# An antibody Fv against puromycin-sensitive aminopeptidase

The binder covered a patch of strands, loops and a short stretch of helix on puromycin-sensitive aminopeptidase from Anisakis simplex. On this surface, aliphatic and methionine side chains lay among charged ones and exposed backbone.

Target sequence, possibly a single domain of the enzyme: MKDVKTLMSSWTKQMGFPLVSVQQTVDGNKRVLKLTQKRFIADGTADENNSVWQVPITASTSADPSVIKHRMLMKEREQEFVIEGVKPDEWLKVMM

Starting Fv: VH: EVQLVESGGGLVQPGGSLRLSCAASGFTILNAFIHWVRQAPGKGLEWVAYIYPFQGFTSYADSVKGRFTISADTSKNTAYLQMNSLRAEDTAVYYCAREVFTTSPHGGMDYWGQGTLVTVSS VL: DIQMTQSPSSLSASVGDRVTITCRASQSVYSGLAWYQQKPGKAPKLLIYSASTLQSGVPSRFSGSGSGTDFTLTISSLQPEDFATYYCQQNYDSPLTFGQGTKVEIK

Co-folded model of the target and the binder:
């Protein structure tokens, strides 16, 4: 497990913040989340440092919106998570 | 190194109140789930509550809803359990425990304090 | 609430034995299950999370398996330091719930 120090270092020692894109695929009672991060740069210039953050990801569903059932750490530029127990007709709220 | 230290336990009469503290060091509680878990003498473990301070989410066991309140002061890196309307069945050792994010959707409580004893007796 | 039932409640075993403890959830918890070890007078220690992932620093003789409602903790070759009480816990849904515990004793 990455410790809390590594998580904090990725945020305090890198300039800017990540933009996280989420692609969601419904697979029965599963959701496949493909996450991609890149540095937010308002003027569109390239990220010369190839910045990668450790991003805590939480998710809740329409079955119980006030409960965080899913808690994942994004550590890579692109990363896939499989979330189980989400019905096809339920919404999934992904938070950072 | 990661440490959690509980304090605030003691003897209290039924109907009374007590506030437990969970002082954390070696990590920030802001980005962790902090749990309270209790264990009555000679009995098993019972989950009580958690807080995720970054987003302000809390959750409680049915047995304590409406009587207990979990909170956090991130500037002191400390979580609290306010226990009101205490009953004899609340008598237990109370542990605080950390859960951190993993690459799996479900983690575990990887560090625990030593526990603090709460005795509710006339 | 999801009820967790462990089996057996206690067992006696000798050093070197293979020990198997089971845990059943009253409804599916998918992979949201952890195993803890507790010795008298001490706080619990995390062994396994996410049903089968070994916690850092835990000896490889411990393993977890299962998903859904039926889960197993296995100690492949019991050591003297493994005599303890073991708890499963689902952390898929609130309220989080523990099994009643399994005490592993010296035969």
């Amino acid at each position: 497990m990455k410790d809390v120090k590594t998580l904090m270092s990725s945020w305090t020692k890198q300039m800017g913040f990540p933009l996280v894109s989420v692609q969601q695929t419904v697979d029965g009672n599963k959701r496949v989340l493909k996450l991609t991060q890149k540095r937010f740069i308002a003027d569109g210039t390239a990220d010369e440092n190839n910045s990668v953050w450790q991003v805590p990801i939480t998710a809740s569903t329409s079955a119980d919106p006030s409960v965080i059932k899913h808690r994942m750490l994004m550590k890579e530029r692109e990363q896939e998570f499989v979330i189980e127990g989400v019905k096809p007709d339920e919404w999934l709220k992904v938070m950072m | 190194e990661v440490q959690l230290v509980e304090s605030g336990g003691g003897l209290v009469q039924p109907g009374g109140s007590l506030r437990l503290s969970c002082a954390a060091s070696g990590f920030t509680i802001l980005n962790a789930f902090i749990h309270w878990v209790r264990q009555a003498p000679g009995k098993g473990l019972e989950w009580v509550a958690y807080i995720y301070p970054f987003q302000g989410f809390t959750s409680y066991a049915d047995s304590v809803k409406g009587r207990f309140t979990i909170s956090a002061d991130t500037s002191k890196n400390t979580a609290y359990l306010q226990m009101n309307s205490l009953r004899a069945e609340d008598t237990a050792v109370y542990y605080c425990a950390r859960e951190v994010f993993t690459t799996s959707p479900h983690g575990g409580m990887d560090y625990w304090g030593q526990g603090t004893l709460v005795t509710v007796s006339s | 609430d999801i009820q967790m039932t462990q089996s057996p409640s206690s067992l006696s075993a000798s050093v070197g034995d293979r020990v198997t403890i089971t845990c059943r959830a009253s409804q599916s918890v998918y992979s949201g299950l952890a195993w803890y070890q507790q010795k008298p007078g001490k706080a619990p220690k995390l062994l396994i999370y996410s049903a089968s992932t070994l916690q850092s620093g835990v000896p490889s003789r411990f393993s977890g398996s299962g998903s859904g409602t039926d889960f197993t903790l296995t100690i492949s070759s019991l050591q003297p330091e493994d005599f303890a009480t073991y708890y499963c816990q689902q952390n898929y849904d609130s309220p989080l719930t523990f099994g009643q515990g399994t005490k592993v004793e010296i035969k």

Binder residues are marked HC (heavy chain) or LC (light chain), unmarked residues belong to the target, and numbering is sequential along each chain. All structures and binding effects were computed, and none was tested by experiment. At each step, a script mutated the working design, the best found up to then, and the variant was compared with it.

## Step 1: HC Y52E + LC Y49W

This pair was predicted to impair binding severely and was dropped. HC Tyr52 in CDR-H2 had packed against Thr58, and framework LC Tyr49 against Met1. The variant could not be placed reliably on the target. Replacing an aromatic face with a carboxylate may have been costly, but the bulkier tryptophan could also have been responsible.

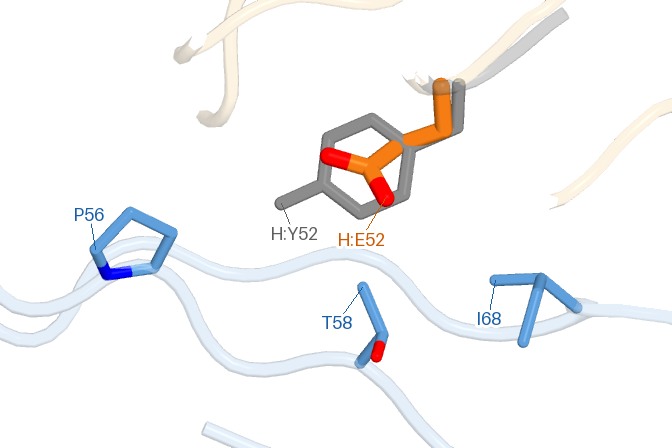
HC Y52E near Pro56, Thr58 and Ile68, with the old side chain gray, the new one orange and target residues blue. Here and below, any dashes link polar atoms that lie close in one sampled model; the text follows the consensus of the predictions, so the two can differ.

## Step 2: HC F33M + F101M + T103Q + P105E

Predicted binding was weaker, so the starting design stayed. In CDR-H1, HC Met33 kept the phenylalanine's contact with Arg71 but lost Ile68. In CDR-H3, HC Met101 still reached Pro56, Arg71 and Met72, but no longer Thr58 or Leu73. HC Gln103 preserved the Lys75 contact, and HC Glu105 gained a hydrogen bond to His70. Flexible methionines probably covered this surface less well than flat rings.

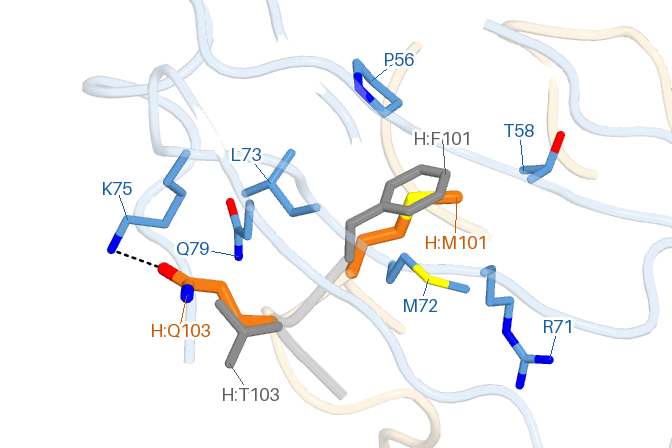
HC F101M + T103Q with Pro56, Thr58, Arg71, Leu73 and Lys75.

## Step 3: HC S104N

Computed binding hardly moved, and serine was retained. This CDR-H3 residue had only grazed Arg71, and the longer asparagine merely brushed Arg71 and Met72.

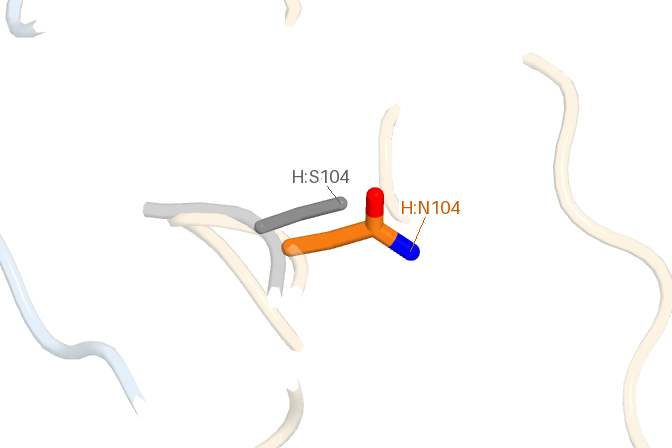
HC S104N, with no target residue near enough to show.

## Step 4: HC A32S

The variant was level by the score and was not adopted. Neither alanine nor serine at this CDR-H1 position made lasting contact with the target.

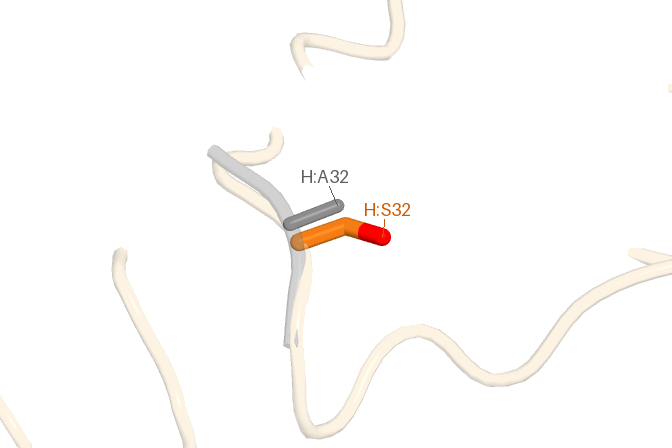
HC A32S, with no target residue in range.

## Step 5: HC F27L + Q55I + T102F + T103W

These mutations made the Fv less likely to bind, by the model, and were discarded. HC Leu27 lost a faint contact with Val4. HC Ile55 still packed on Met95 but could not make the glutamine's hydrogen bond to Thr58. HC Phe102 lost the backbone pairing with Leu73, while HC Trp103 lay against Arg71 and Met72 instead of Lys75. The bulky pair may have pushed CDR-H3 out of register.

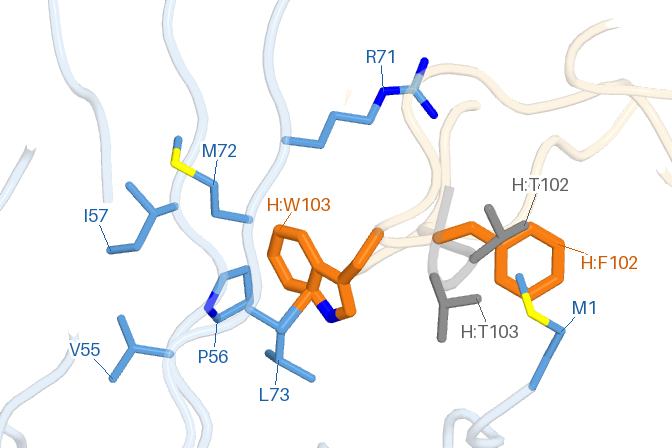
HC T102F + T103W near Pro56, Arg71, Met72 and Leu73, with the old binder superposed on the new pose.

## Step 6: HC Q55Y

Predicted binding was essentially unchanged, and glutamine stayed. The tyrosine in CDR-H2 kept the packing on Met95 and exchanged the hydrogen bond to Thr58 for one to the Met96 backbone, apparently an even trade.

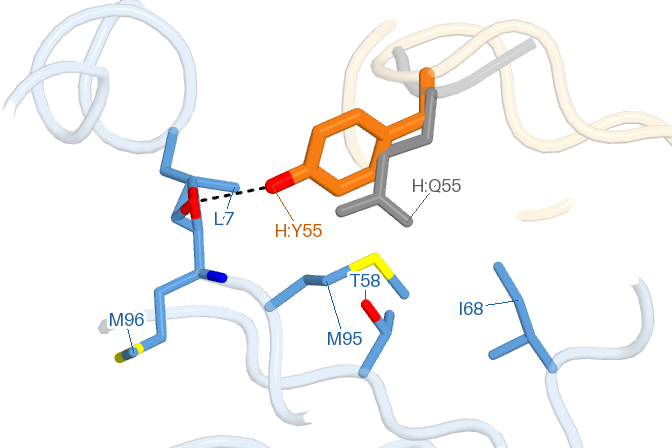
HC Q55Y among Thr58, Ile68, Met95 and Met96.

## Step 7: HC F101W + LC S94T

Computed binding went up, and this variant became the working design. HC Trp101 touched the same residues as the phenylalanine: Pro56, Thr58, Arg71, Met72 and Leu73. Nearby, HC Phe33 gained Thr58, and HC Tyr50 packed against Arg71 and hydrogen-bonded to it. LC Thr94 in CDR-L3 only skimmed Val67, on which serine had packed. The larger indole plausibly filled its site better, although neither mutation was tested alone.

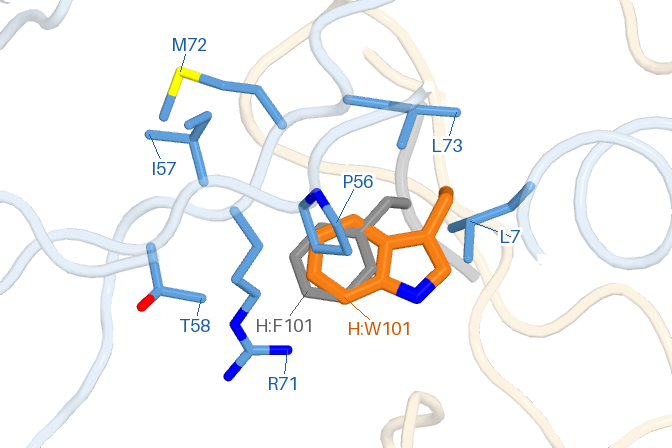
HC F101W against Pro56, Thr58, Arg71, Met72 and Leu73.

## Step 8: HC S104N

In the new background, this mutation again left predicted binding about the same and was set aside. Both side chains lay at the fringe of Arg71 and Met72. HC His106 lost a hydrogen bond to the Lys69 backbone at no evident cost.

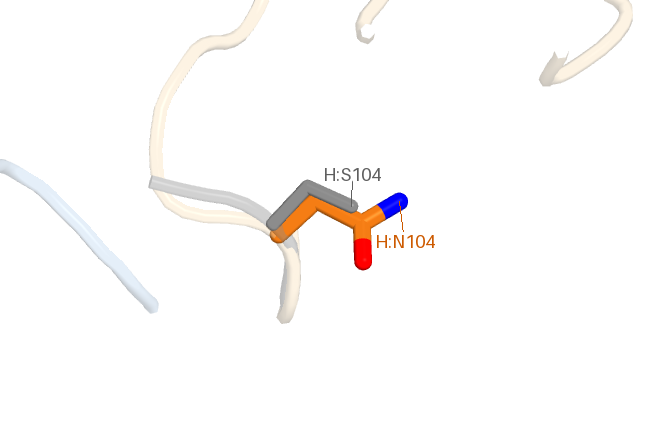
HC S104N, with no target residue close enough to appear.

## Step 9: HC F33E + F57M + E99K + LC Y30S

The variant was far inferior by the score and was rejected. With no dependable pose, only the former contacts offered clues. HC Phe33 had covered Thr58, Ile68 and Arg71; HC Phe57 had covered Ser66, Ile68 and Met95; and LC Tyr30 had rested on Glu84 and Gly85. Besides removing these rings, the step replaced HC Glu99, the salt-bridge partner of Arg71, with a lysine likely to repel it.

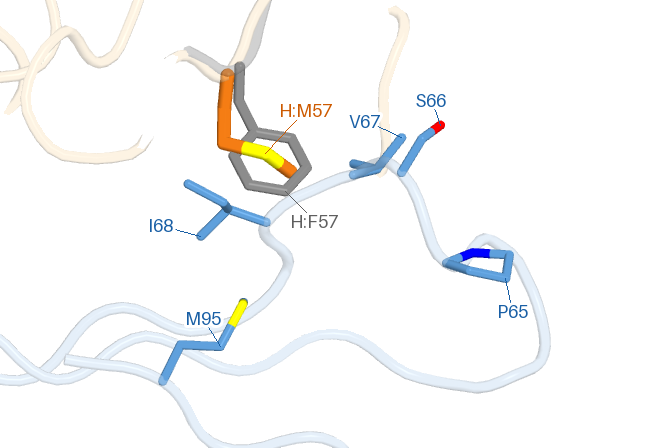
HC F57M beside Ser66, Val67, Ile68 and Met95.

## Step 10: HC R98T + LC Y30F

Computed binding went down, leaving the working design as it was. LC Phe30 in CDR-L1 packed on Glu84 and Gly85 as tyrosine had, and HC Thr98 lost only a marginal contact with Val4. Elsewhere, HC Tyr50 left Arg71 and HC Phe57 left Met95. Since HC Arg98 sat at the base of CDR-H3, its loss may have altered the loop indirectly.

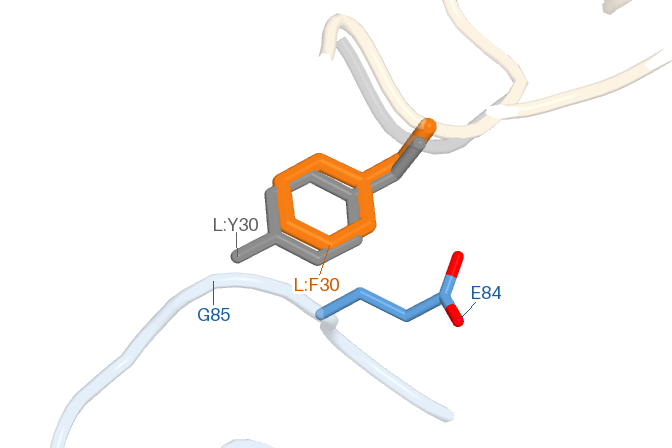
LC Y30F next to Glu84 and Gly85.

## Step 11: HC A32S + Q55K + S104N + LC L96D

Predicted binding was stronger, and all four mutations were carried forward. HC Lys55 gave up Thr58 and Met95 and hydrogen-bonded to the Met96 backbone. HC Ser32 and LC Asp96 made no persistent target contact, and HC Asn104 remained peripheral.

HC A32S and S104N had been neutral alone, which pointed tentatively to the other two mutations or to a combined effect. The contacts did not explain the gain, since tyrosine had made a similar bond to Met96 without benefit.

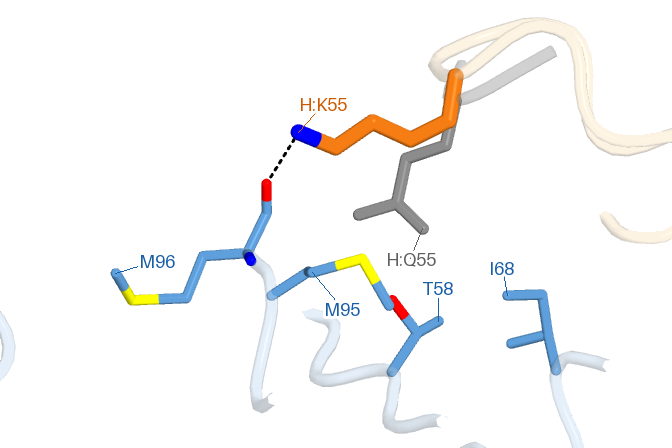
HC Q55K with Thr58, Ile68, Met95 and Met96.

## Step 12: HC T28S + W101G + T102N + Y111N

This set was much less likely to bind, by the model, and was abandoned. No convincing pose emerged. HC Trp101 had spanned Leu7, Pro56, Arg71, Met72 and Leu73, and glycine offered no side chain in its place. That was the likeliest cause, though HC Thr28 had also packed on Met8 and HC Thr102 had paired with the Leu73 backbone. HC Tyr111 had made no stable contact.

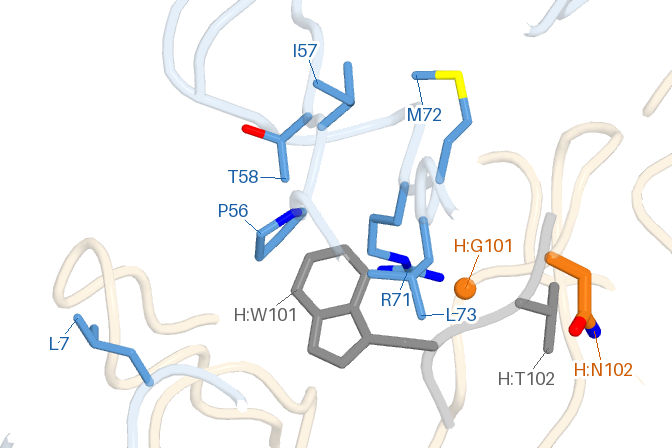
HC W101G + T102N near Leu7, Pro56, Arg71, Met72 and Leu73.

## Step 13: HC Y50T

This single mutation was predicted to improve binding and entered the working design. Tyrosine had packed on Arg71, whereas threonine did not engage the target. Its CDR-H2 neighbors found new contacts, HC Tyr52 and HC Lys55 with Ile68 and HC Phe57 with Val67 in place of Met95. LC Asp93 also ceased to lie near the like-charged Asp64. The smaller side chain seemed to let the loop settle onto the hydrophobic Val67–Ile68 pair.

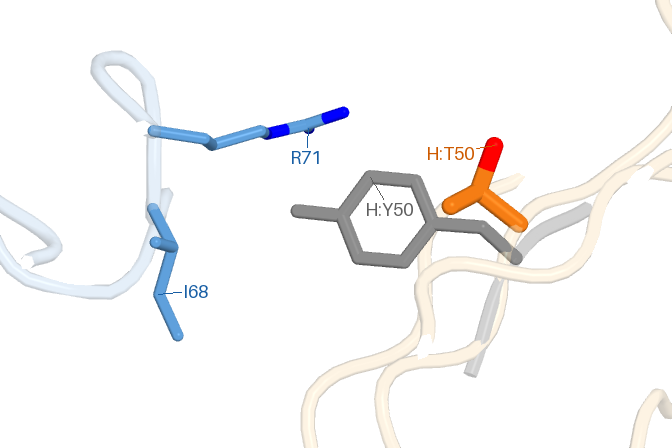
HC Y50T near Ile68 and Arg71.

## Step 14: HC T103G + P105Y

Computed binding fell sharply, and neither mutation was kept. HC Pro105 had packed on Met72 and made a backbone hydrogen bond with Arg71; tyrosine lost both and bonded to Glu84 instead. HC Gly103 lost Lys75, and HC His106 lost its hydrogen bond to His70. Removing a proline while adding a glycine probably loosened a loop shaped to follow the target strand.

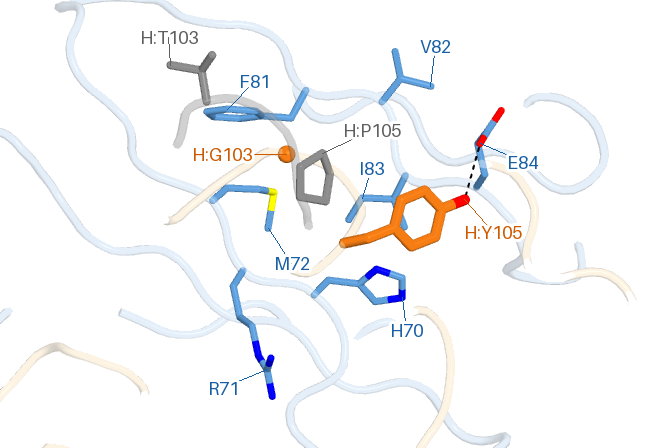
HC T103G + P105Y with His70, Arg71, Met72, Phe81 and Glu84.

## Step 15: HC F57K + W101F + LC Y30G + D93Y

Predicted binding was far weaker, so the working design stood. The model found no trustworthy pose. The mutations removed the HC Phe57 ring from Val67 and Ile68, the LC Tyr30 ring from Glu84 and Gly85, and the salt bridge between LC Asp93 and Lys69. Phenylalanine at HC 101 had supported a pose earlier, so that reversion alone seemed an unlikely explanation.

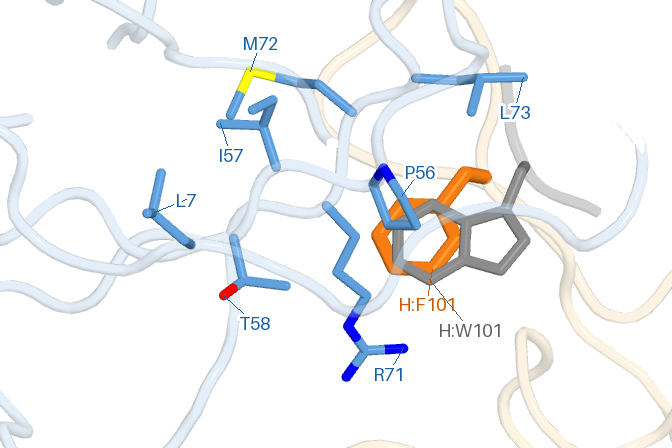
HC W101F against Pro56, Thr58, Arg71, Met72 and Leu73.

## Step 16: HC D110F + Y111R

The pair made no appreciable difference to computed binding and was not retained. These positions at the end of CDR-H3 had no regular target contact before or after, which may explain their tolerance of such different chemistry.

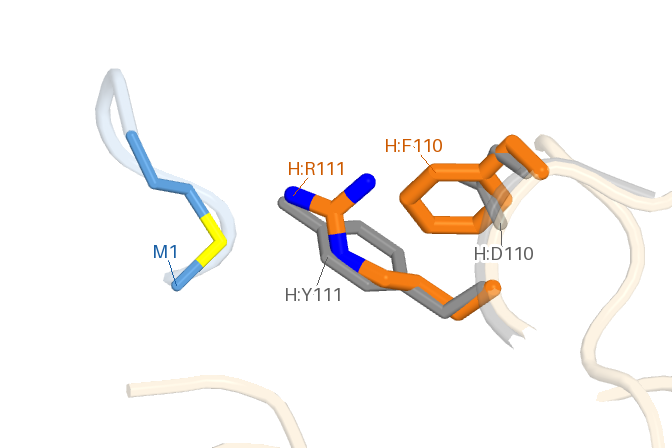
HC D110F + Y111R, with Met1 of the target.

## Step 17: HC T28V + F54M + H106P + LC Y92L

This variant was inferior by the score and was dropped. HC Pro106 lost the histidine's packing on Lys69 and hydrogen bond to His70, and HC Pro105 lost its backbone bond with Arg71. LC Leu92 packed on Glu84 but gave up Lys69 and the hydrogen bond to the Glu84 backbone. HC Val28 and HC Met54 shed only faint contacts with Met8 and Met96, respectively, so the polar losses probably mattered more.

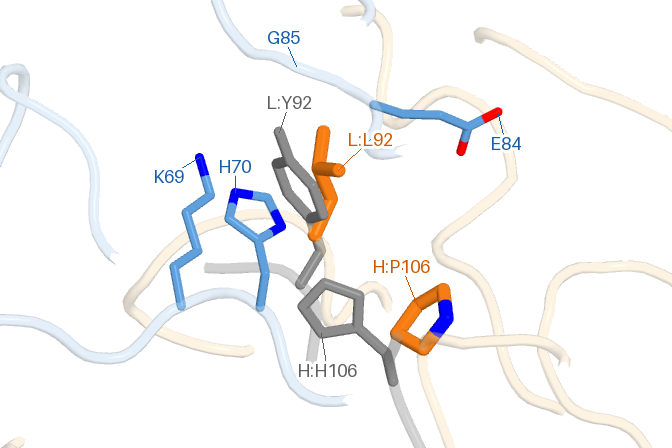
HC H106P + LC Y92L with Lys69, His70, Glu84 and Gly85.

## The resulting design

The best design came from step 13 and carried HC A32S + Y50T + Q55K + F101W + S104N and LC S94T + L96D. Its predicted binding was much stronger than that of the starting Fv, and its interface was modeled with confidence.

Final sequences: VH: EVQLVESGGGLVQPGGSLRLSCAASGFTILNSFIHWVRQAPGKGLEWVATIYPFKGFTSYADSVKGRFTISADTSKNTAYLQMNSLRAEDTAVYYCAREVWTTNPHGGMDYWGQGTLVTVSS VL: DIQMTQSPSSLSASVGDRVTITCRASQSVYSGLAWYQQKPGKAPKLLIYSASTLQSGVPSRFSGSGSGTDFTLTISSLQPEDFATYYCQQNYDTPDTFGQGTKVEIK

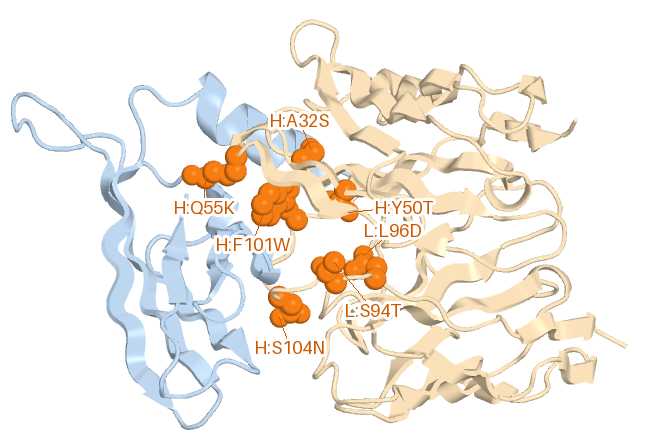
The final complex, with the target pale blue, the binder pale orange and the mutated side chains as orange spheres.

## What the target wanted from a binder

The predictions favored a large aromatic at HC 101, tryptophan in the best design, lying across Pro56, Thr58 and the Arg71–Leu73 strand. Around it, HC Thr102 and HC Pro105 paired with the strand's backbone, and HC His106 bonded to His70. Acidic side chains at HC 99 and LC 93 met Arg71 and Lys69. Rings at HC 33, 52 and 57 covered Ile68 and its surroundings, while LC Tyr30 and LC Tyr92 held the edge at Glu84. HC Lys55 reached the Met96 backbone, and HC 50 did better with threonine than with tyrosine, the only gain traced to a single mutation.

The warnings came from combined mutations and were therefore less specific. The predictions disfavored replacing the contact rings with small, flexible or charged residues, reversing or removing the acidic partners, and disturbing the CDR-H3 backbone with glycine, extra bulk or a change in its prolines. Peripheral positions such as HC 32, 104, 110 and 111 tolerated change but offered no predicted gain by themselves.